Interviewer: The target is a DUF7053 domain-containing protein from Hypocreomycetidae: MSMFNTTAELQHKTPIPAGIPPSRGIELLRNHEFFIQCDPHMIKYELTATSSPEPTIPEERQQVATAPPKCYHVTDKVHALPAGLWDSDIKSTYEFIDIEKGVFVRIRSPMSTTMETIWQIQEAEDGSYELVEDIVIKCSRLLVGVVKNTCEAGWQGIHEKMVAKLQEA

The starting nanobody, numbered sequentially along its chain, is: QVQLQESGGGLVQAGGSLRLSCVASGRLLDLFIDVWFRQAPGKERKFVAAIDPDRYKYAESVKGRFTISRDNAKNTVHLQMNSLKPEDTAVYYCHSGLVFYAVHYWGKGTQVTVSS

Co-folded model of the target and the binder:
């Protein structure tokens, strides 16, 4: 871990429609391949050997693994310029660890950028359920603003895909 | 916040040369695709040249005459323009895009005028 990295925290919440049991949401979050497919830029993924050392959830996140980790290599295509003038393939590692109410995922991206996210189904005070995403970003301080902005631009689309999946018969 | 500042424009005779510079602050140069665009009066902004760590690309109209380069130590992108023609007259804009995160930054532009 570089001592020049910084951290940032984000949280996003989306209501889950009434009548969907929370267990269905938890099962969906533990569907690692569906999770990967929620990324609109993903072109390829593959299950890989578990990272060494074995991935763990940071103790401060206060979550307990319920299954062994699963790791993937994921490739995104980025259109850096319009009209296909400049396309790039971006490779990341996803480390999934199932937890009681959902999933912990660590995404390791180029330029030493790491996102450690807890996705959970939580009960709100009114008795309804919410999809909750708690993100910790670790990256160069020169990149943190860009990475945060990218997360803020994309999260609603991802949550909409998940809720739409939960509403399927 | 990334800021881009172009310089090096001016008036030049046909057949002459100019070197444009774009100084970027607030970013790591290696992480970006840097692009020059140009816009003639009353026309659309058009691609001129692009560079990232691995490759270059040029518009057909400038191949062999223009060279894009990067100076990582000074966080600067250059456009060397040789054998200039009157049709190269335009405002030249520096653009930087971060490959992984679909983020785009533009400079304010620098005027290049090529007299016949």
């Amino acid at each position: 871990m570089s001592m020049f990295n910084t951290t940032a925290e984000l949280q996003h919440k989306t209501p889950i429609p009434a009548g969907i049991p929370p267990s269905r949401g938890i099962e969906l979050l533990r569907n690692h391949e569906f999770f990967i497919q929620c990324d609109p830029h993903m072109i390829k993924y593959e299950l890989t050997a578990t990272s060494s050392p074995e991935p763990t959830i940071p103790e401060e996140r206060q979550q307990v693994a319920t299954a062994p980790p699963k790791c993937y290599h994921v490739t995104d295509k980025v259109h850096a310029l319009p009209a296909g003038l400049w396309d790039s393939d971006i490779k990341s590692t996803y480390e999934f660890i199932d937890i009681e109410k959902g999933v912990f995922v660590r995404i390791r991206s180029p330029m030493s950028t790491t996102m450690e996210t807890i996705w959970q189904i939580q009960e709100a005070e009114d008795g309804s359920y919410e999809l909750v995403e708690d993100i910790v970003i670790k990256c160069s301080r020169l990149l943190v603003g860009v990475v945060k902005n990218t997360c803020e631009a994309g999260w609603q689309g991802i949550h909409e895909k998940m809720v739409a999946k939960l509403q399927e018969a | 916040q990334v800021q881009l500042q172009e310089s090096g424009g001016g008036l030049v005779q046909a057949g002459g040369s100019l070197r444009l510079s774009c100084v970027a602050s607030g970013r790591l140069l290696d992480l970006f695709i840097d692009v020059w665009f140009r816009q003639a009066p009353g026309k659309e902004r058009k691609f001129v040249a692009a560079i990232d760590p691995d490759r270059y690309k040029y518009a057909e109209s400038v191949k062999g005459r223009f060279t894009i380069s990067r100076d990582n130590a000074k966080n600067t992108v250059h456009l060397q323009m040789n054998s200039l023609k009157p049709e190269d007259t335009a405002v030249y804009y520096c653009h930087s895009g971060l490959v992984f995160y679909a983020v785009h930054y533009w400079g304010k532009g620098t005027q290049v005028t090529v007299s016949s």

Designer: Every structure and every effect described here comes from computational prediction rather than measurement.

Interviewer: The first round pairs p.Phe32Tyr in the binder's CDR1 loop with p.Val99Leu in CDR3. What do the old residues touch, and would these mutations strengthen the grip?

Designer: The starting design has no reliable placement on the target, so its contacts are unknown. Predicted binding stays roughly where it was. An added hydroxyl and a slightly longer side chain leave the placement uncertain, and the start remains the working design.

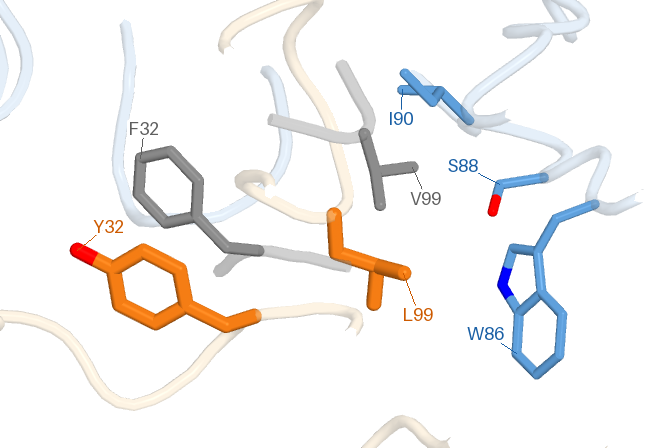
The p.Val99Leu and p.Phe32Tyr mutations with target Trp86, Ser88 and Ile90, showing old side chains in gray, new ones in orange and target residues in blue. Dashes in these pictures mark polar contacts in a single prediction; the text counts only contacts that most of the models share.

Interviewer: How do p.Ile51Tyr and p.Arg55Tyr, both in CDR2, change binding?

Designer: They erode predicted binding and are dropped. The pair adds two aromatic rings and removes a positive charge, but without a trustworthy complex I can't say which matters.

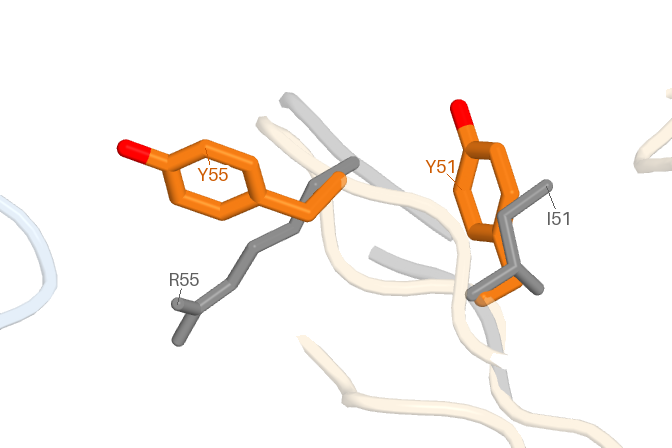
The p.Arg55Tyr and p.Ile51Tyr mutations, with the old binder laid onto the new pose and no target residue near enough to draw.

Interviewer: Does p.Tyr56Met, also in CDR2, enhance binding?

Designer: No, modelled binding is essentially unaltered. Trading the ring for a flexible chain doesn't settle the binder's position, so Tyr56 stays.

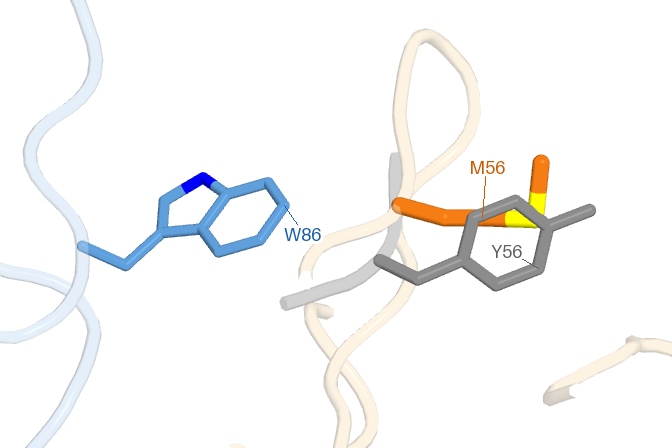
The p.Tyr56Met mutation with target Trp86.

Interviewer: Do p.Gly26Pro and p.Ile33Val in CDR1 make a better or a worse binder?

Designer: Neither; the prediction is comparable. Proline restricts the backbone and valine trims a carbon, yet no dependable interface appears. Neither is kept.

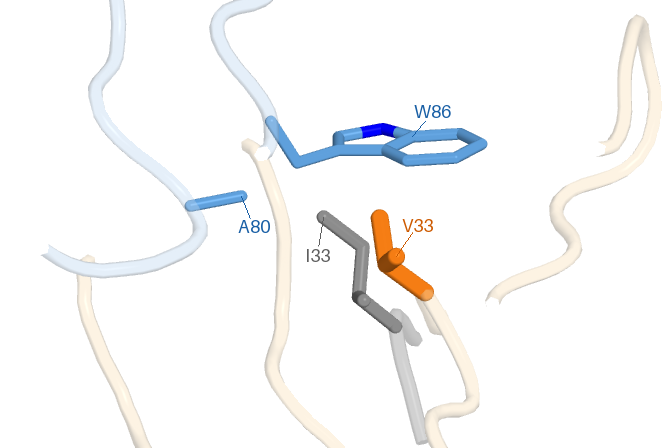
The p.Ile33Val mutation with target Ala80 and Trp86.

Interviewer: Would p.Val99Leu alone strengthen the grip?

Designer: No, predicted binding stays about level, and Val99 remains. One extra carbon seems insufficient to anchor this binder.

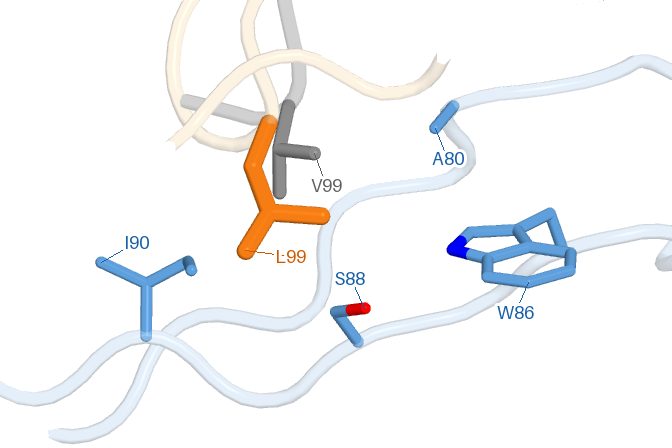
The p.Val99Leu mutation with target Ala80, Trp86, Ser88 and Ile90.

Interviewer: What happens with one mutation in each loop: p.Leu31Ser, p.Arg55Tyr and p.Tyr105Pro?

Designer: Predicted binding declines, so we still work from the start. Both variants with Tyr55 fare worse, which casts suspicion on it, but it has company each time and there are no reliable contacts to consult.

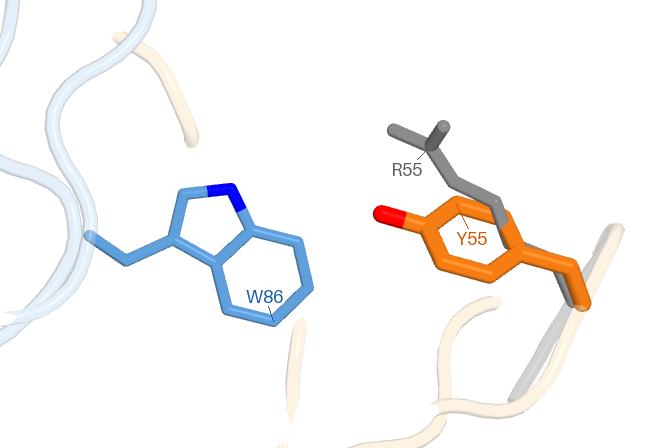
The p.Arg55Tyr mutation with target Trp86, the old binder laid onto the new pose.

Interviewer: Does shortening a CDR3 side chain with p.Leu98Val enhance binding?

Designer: No, computed binding is much the same, and Leu98 stays. With the placement still uncertain, that says little about what this position would need in a formed interface.

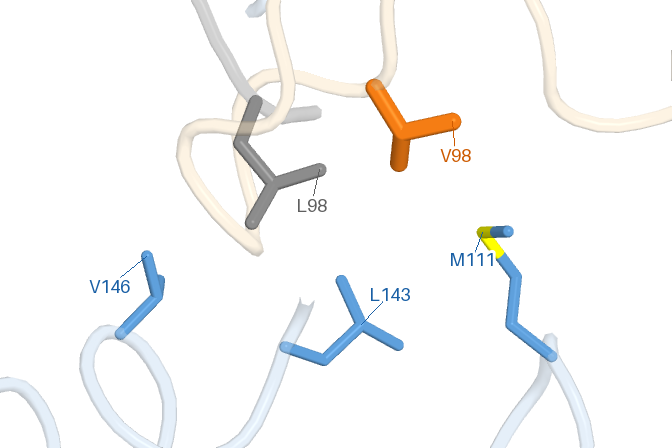
The p.Leu98Val mutation with target Met111, Leu143 and Val146.

Interviewer: Next come p.Ile33Leu in CDR1, p.Asp52Gln in CDR2 and p.Phe100Leu in CDR3, again with the old contacts unknown. Better or worse?

Designer: A better binder in the prediction, now with a credible pose, and it becomes the working design. Binder Leu33 rests against target Leu81 and Trp86. Gln52 both lies against Trp86 and hydrogen-bonds to it, while Leu100 meets target Ile90.

Leucine suits these greasy strand residues, and glutamine, longer than aspartate and uncharged, may fit better beside a tryptophan. The credit belongs to the three as a group.

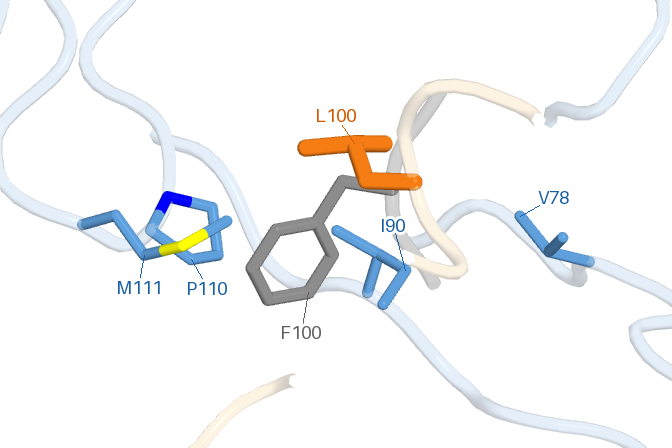
The p.Phe100Leu mutation with target Val78, Ile90, Pro110 and Met111.

Interviewer: Binder Leu31 now contacts target Pro110 and Met111, and binder Tyr56 grazes Trp86. Would p.Leu31Val with p.Tyr56Ile strengthen the grip?

Designer: No, predicted binding holds roughly steady, and neither is adopted. Val31 keeps Met111 but loses Pro110, and Ile56 still only brushes Trp86. The Pro110 contact and the ring at 56 both look dispensable.

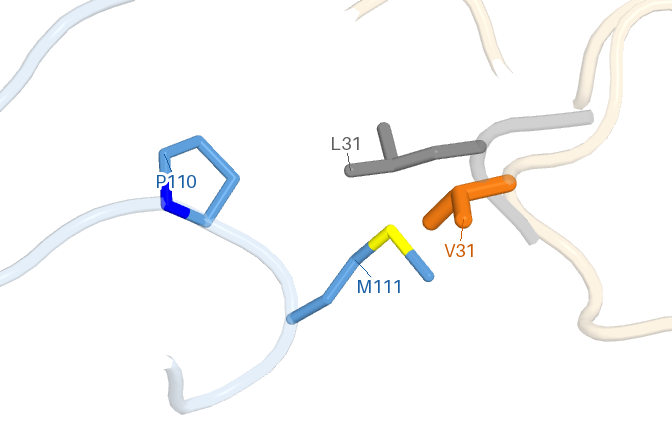
The p.Leu31Val mutation with target Pro110 and Met111.

Interviewer: In CDR3, Tyr101 lies against target Met111 and the helix residues Val146, Val147 and Thr150. How does p.Tyr101Leu change binding?

Designer: It erodes predicted binding, and the pose becomes unreliable, so Tyr101 stays. In this version of the binder, the large ring may be needed to bridge the target's Met111 loop and its helix.

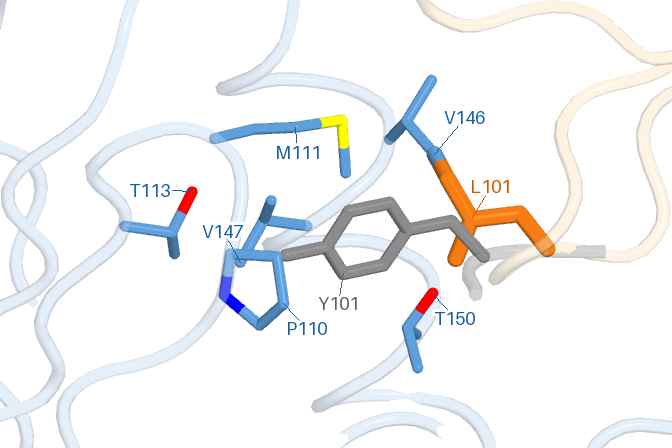
The p.Tyr101Leu mutation with target Met111, Val146, Val147 and Thr150.

Interviewer: Now p.Tyr101Leu comes with p.Leu28Pro and p.Leu31Gly in CDR1. Leu28 has no consistent target contact, and Leu31 still meets Pro110 and Met111. Does this variant enhance binding?

Designer: Yes, it enhances predicted binding, and all three enter the working design. Pro28 sits against target Leu142 and Leu143, Gly31 just skims Met111, and Leu101 covers Val146, Val147 and Thr150.

Other contacts shift too. Binder Leu98 gains target Leu143 and Val146, and framework Phe37 gains Leu81. Binder Leu29 lets go of Met111, and Val99 eases away from Val78 and Ala80.

Since Leu101 alone is a setback, its effect depends on the CDR1 changes. Perhaps proline and glycine reshape that loop and let the binder settle against the hydrophobic helix, where a leucine then suffices.

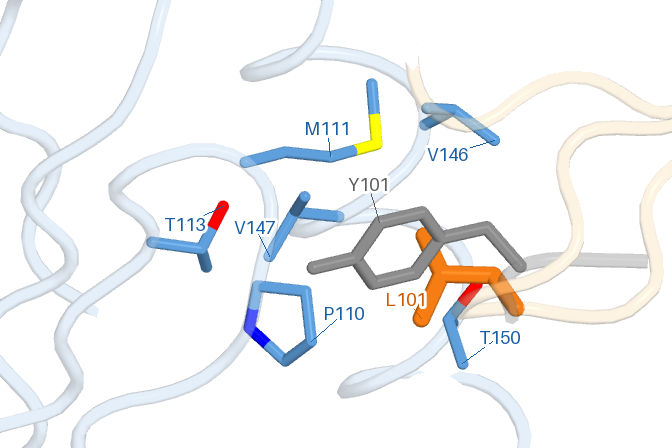
The p.Tyr101Leu mutation with target Pro110, Thr113, Val146, Val147 and Thr150.

Interviewer: Binder Phe32 leans on target Met111. Does p.Phe32Tyr alone make a better or a worse binder?

Designer: A far worse one by prediction, with no dependable pose, so Phe32 stays. The only addition is a hydroxyl, which may be crowded or lack a polar partner beside the methionine. In the first round there was no settled interface for it to disturb.

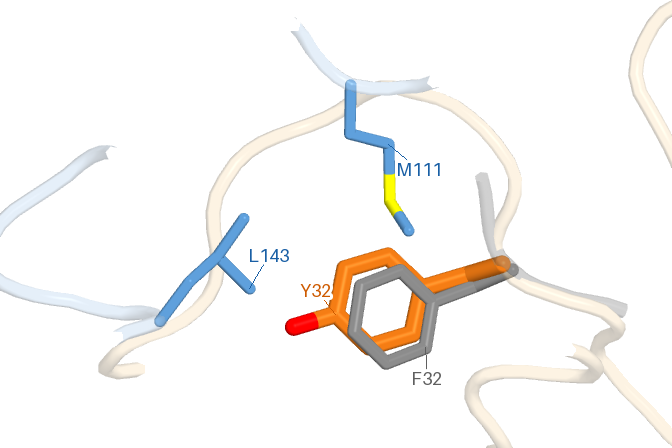
The p.Phe32Tyr mutation with target Met111 and Leu143.

Interviewer: Binder Gly26 grazes target Leu142, Gln52 hydrogen-bonds to Trp86, and Leu98 contacts Met111, Leu143 and Val146. Would p.Gly26Asn, p.Gln52Arg and p.Leu98Ile strengthen the grip?

Designer: No, the modelled grip weakens sharply, the placement becomes uncertain, and the set is discarded. Arginine could disrupt the bond to Trp86, isoleucine branches nearer the backbone than leucine, and asparagine could restrict CDR1. This round can't separate those possibilities.

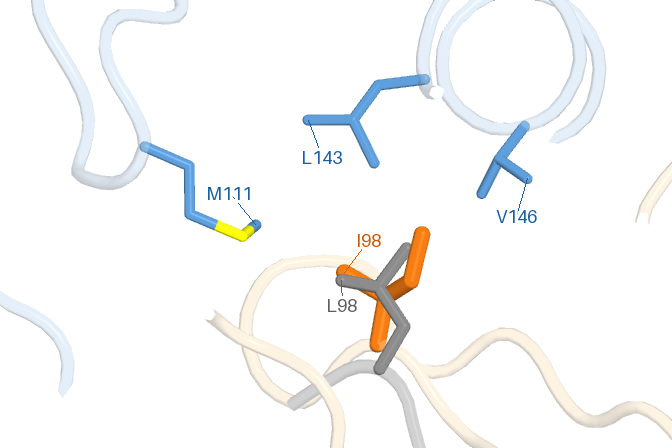
The p.Leu98Ile mutation with target Met111, Leu143 and Val146.

Interviewer: Binder Arg27 brushes target Leu142, Arg55 lies along Trp86 and hydrogen-bonds to the Asp87 backbone, and Leu101 covers the helix. What do p.Arg27Phe, p.Arg55Val and p.Leu101Tyr do?

Designer: They erode predicted binding severely, leaving no reliable pose, and none is kept. Valine's side chain can't make Arg55's hydrogen bond, and tyrosine, though useful earlier, may no longer fit the rearranged interface. Phe27 could also contribute.

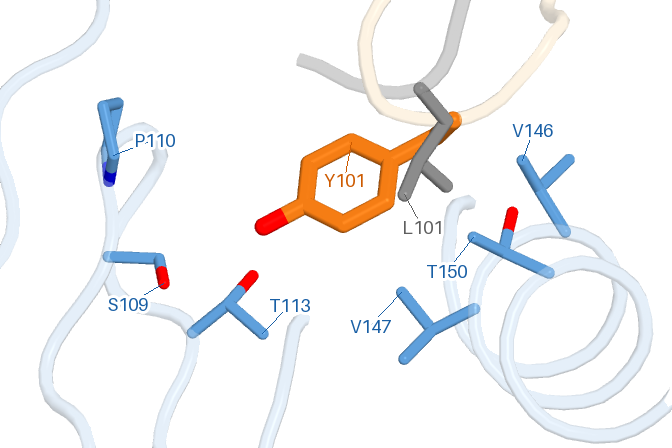
The p.Leu101Tyr mutation with target Ser109, Pro110, Val146, Val147 and Thr150.

Interviewer: Binder Ile51 has no regular target contact, and His104 in CDR3 only skims target Ala80. Does p.Ile51Leu with p.His104Ile enhance binding?

Designer: No, it greatly reduces predicted binding, and confidence in the pose is lost. Such sparse contacts don't explain that, though these residues might support the shapes of their loops. The working design is unchanged.

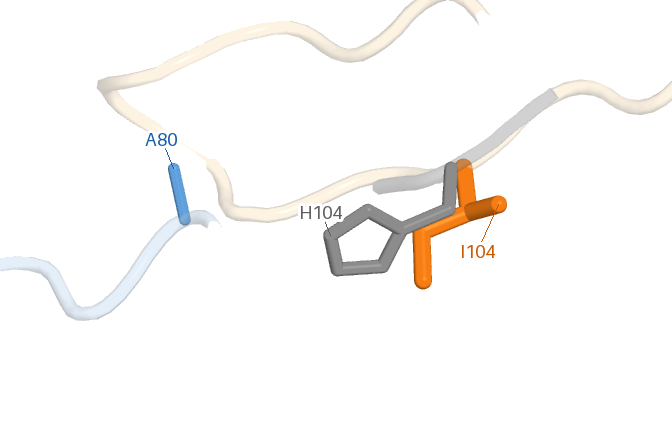
The p.His104Ile mutation with target Ala80.

Interviewer: Gly97 in CDR3 makes no lasting contact with the target. Is p.Gly97Val better or worse?

Designer: Far better in the prediction, and it joins the working design. Val97 now presses against target Ala80. It probably fills space that glycine leaves empty beside that small, nonpolar residue, and it may also stiffen CDR3. Here the gain can be assigned to a single mutation.

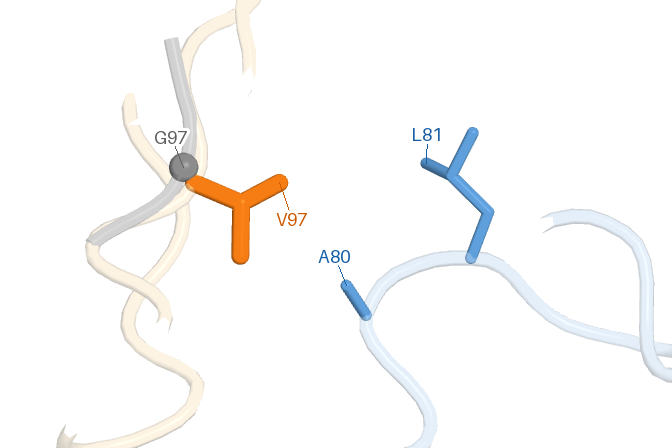
The p.Gly97Val mutation with target Ala80 and Leu81.

Interviewer: Binder Tyr56 still just grazes target Trp86. Would p.Tyr56Thr strengthen the grip?

Designer: No, expected binding stays roughly where it was, and Tyr56 remains. Threonine makes the same faint contact. Methionine, isoleucine and threonine have all made little difference here, suggesting a peripheral position.

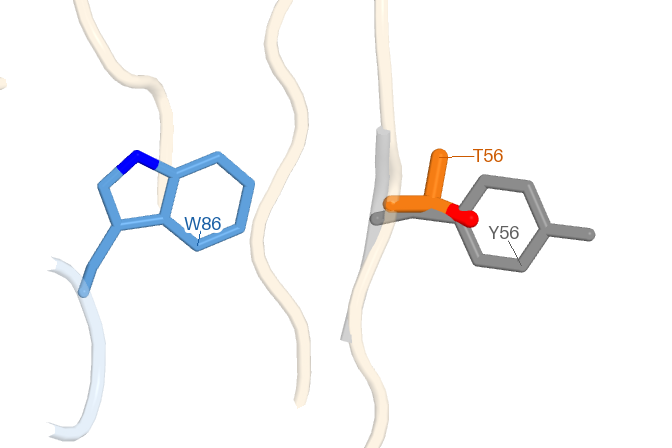
The p.Tyr56Thr mutation with target Trp86.

Interviewer: Pro53 in CDR2 has no stable target contact, while Val99 lightly touches target Val78, Ser88 and Ile90. How do p.Pro53Asp and p.Val99Leu change binding?

Designer: They boost predicted binding, and both are carried forward. Asp53 makes no steady contact either, and Leu99 keeps the same light touches while adding one with Ala80. Leucine's reach may help now that the binder is seated, or replacing proline may relax CDR2. The contacts alone don't account for the gain.

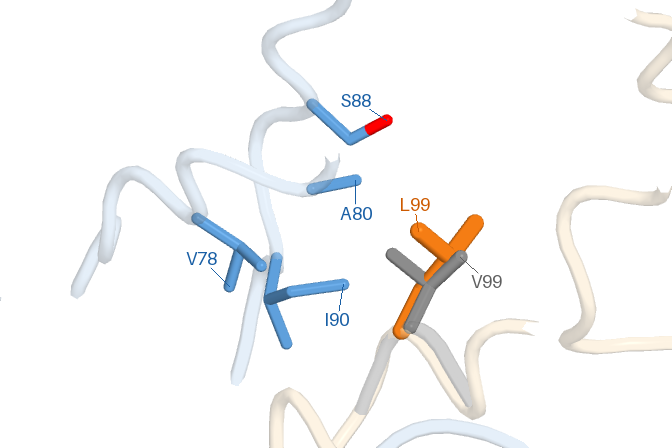
The p.Val99Leu mutation with target Val78, Ala80, Ser88 and Ile90.

Interviewer: Which design comes out best overall?

Designer: That last one, which has a confidently modelled interface and is predicted to bind far better than the start. It carries p.Leu28Pro, p.Leu31Gly, p.Ile33Leu, p.Asp52Gln, p.Pro53Asp, p.Gly97Val, p.Val99Leu, p.Phe100Leu and p.Tyr101Leu.

Its sequence is: QVQLQESGGGLVQAGGSLRLSCVASGRPLDGFLDVWFRQAPGKERKFVAAIQDDRYKYAESVKGRFTISRDNAKNTVHLQMNSLKPEDTAVYYCHSVLLLLAVHYWGKGTQVTVSS

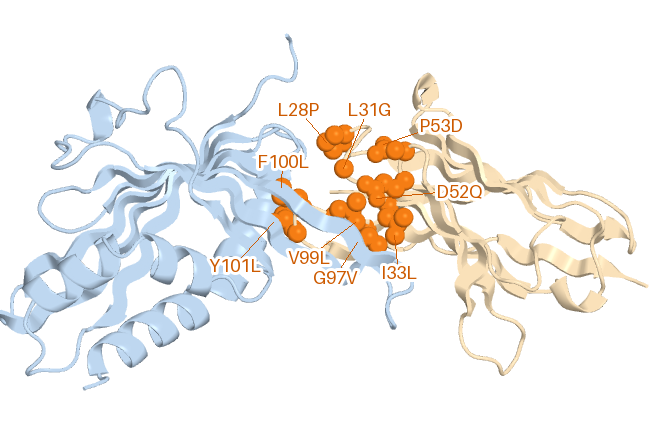
The whole final complex, with the target pale blue, the binder pale orange and side chains that differ from the start as orange spheres.

Interviewer: What does this target want from a binder?

Designer: The predictions favor nonpolar coverage of two patches. The first centers on target Ala80, Leu81, Leu85 and Trp86. Binder Val97 meets Ala80, while Leu33, Val35 and framework Phe37 and Phe47 gather around Leu81, with Phe47 also reaching Leu85. Leu33 and Ala50 touch Trp86, as do three long polar residues that supply hydrogen bonds: Gln52 to Trp86 itself, Arg55 to the Asp87 backbone and Lys57 to the Leu85 backbone.

The second patch runs from target Met111 to Leu142 and the adjoining helix. It favors binder Phe32 against Met111, with Pro28, Leu98, Leu101 and Val103 covering the stretch from Leu142 to Thr150. Leu100 ends up nearby, against target Thr113.

Binder position 56 looks tolerant. The predictions argue against a hydroxyl on Phe32, leaving glycine at 97, or placing leucine at 101 without the accompanying CDR1 changes. They also suggest caution in replacing Gln52, Arg55, Leu98, Ile51 or His104, although those setbacks all involve combined mutations.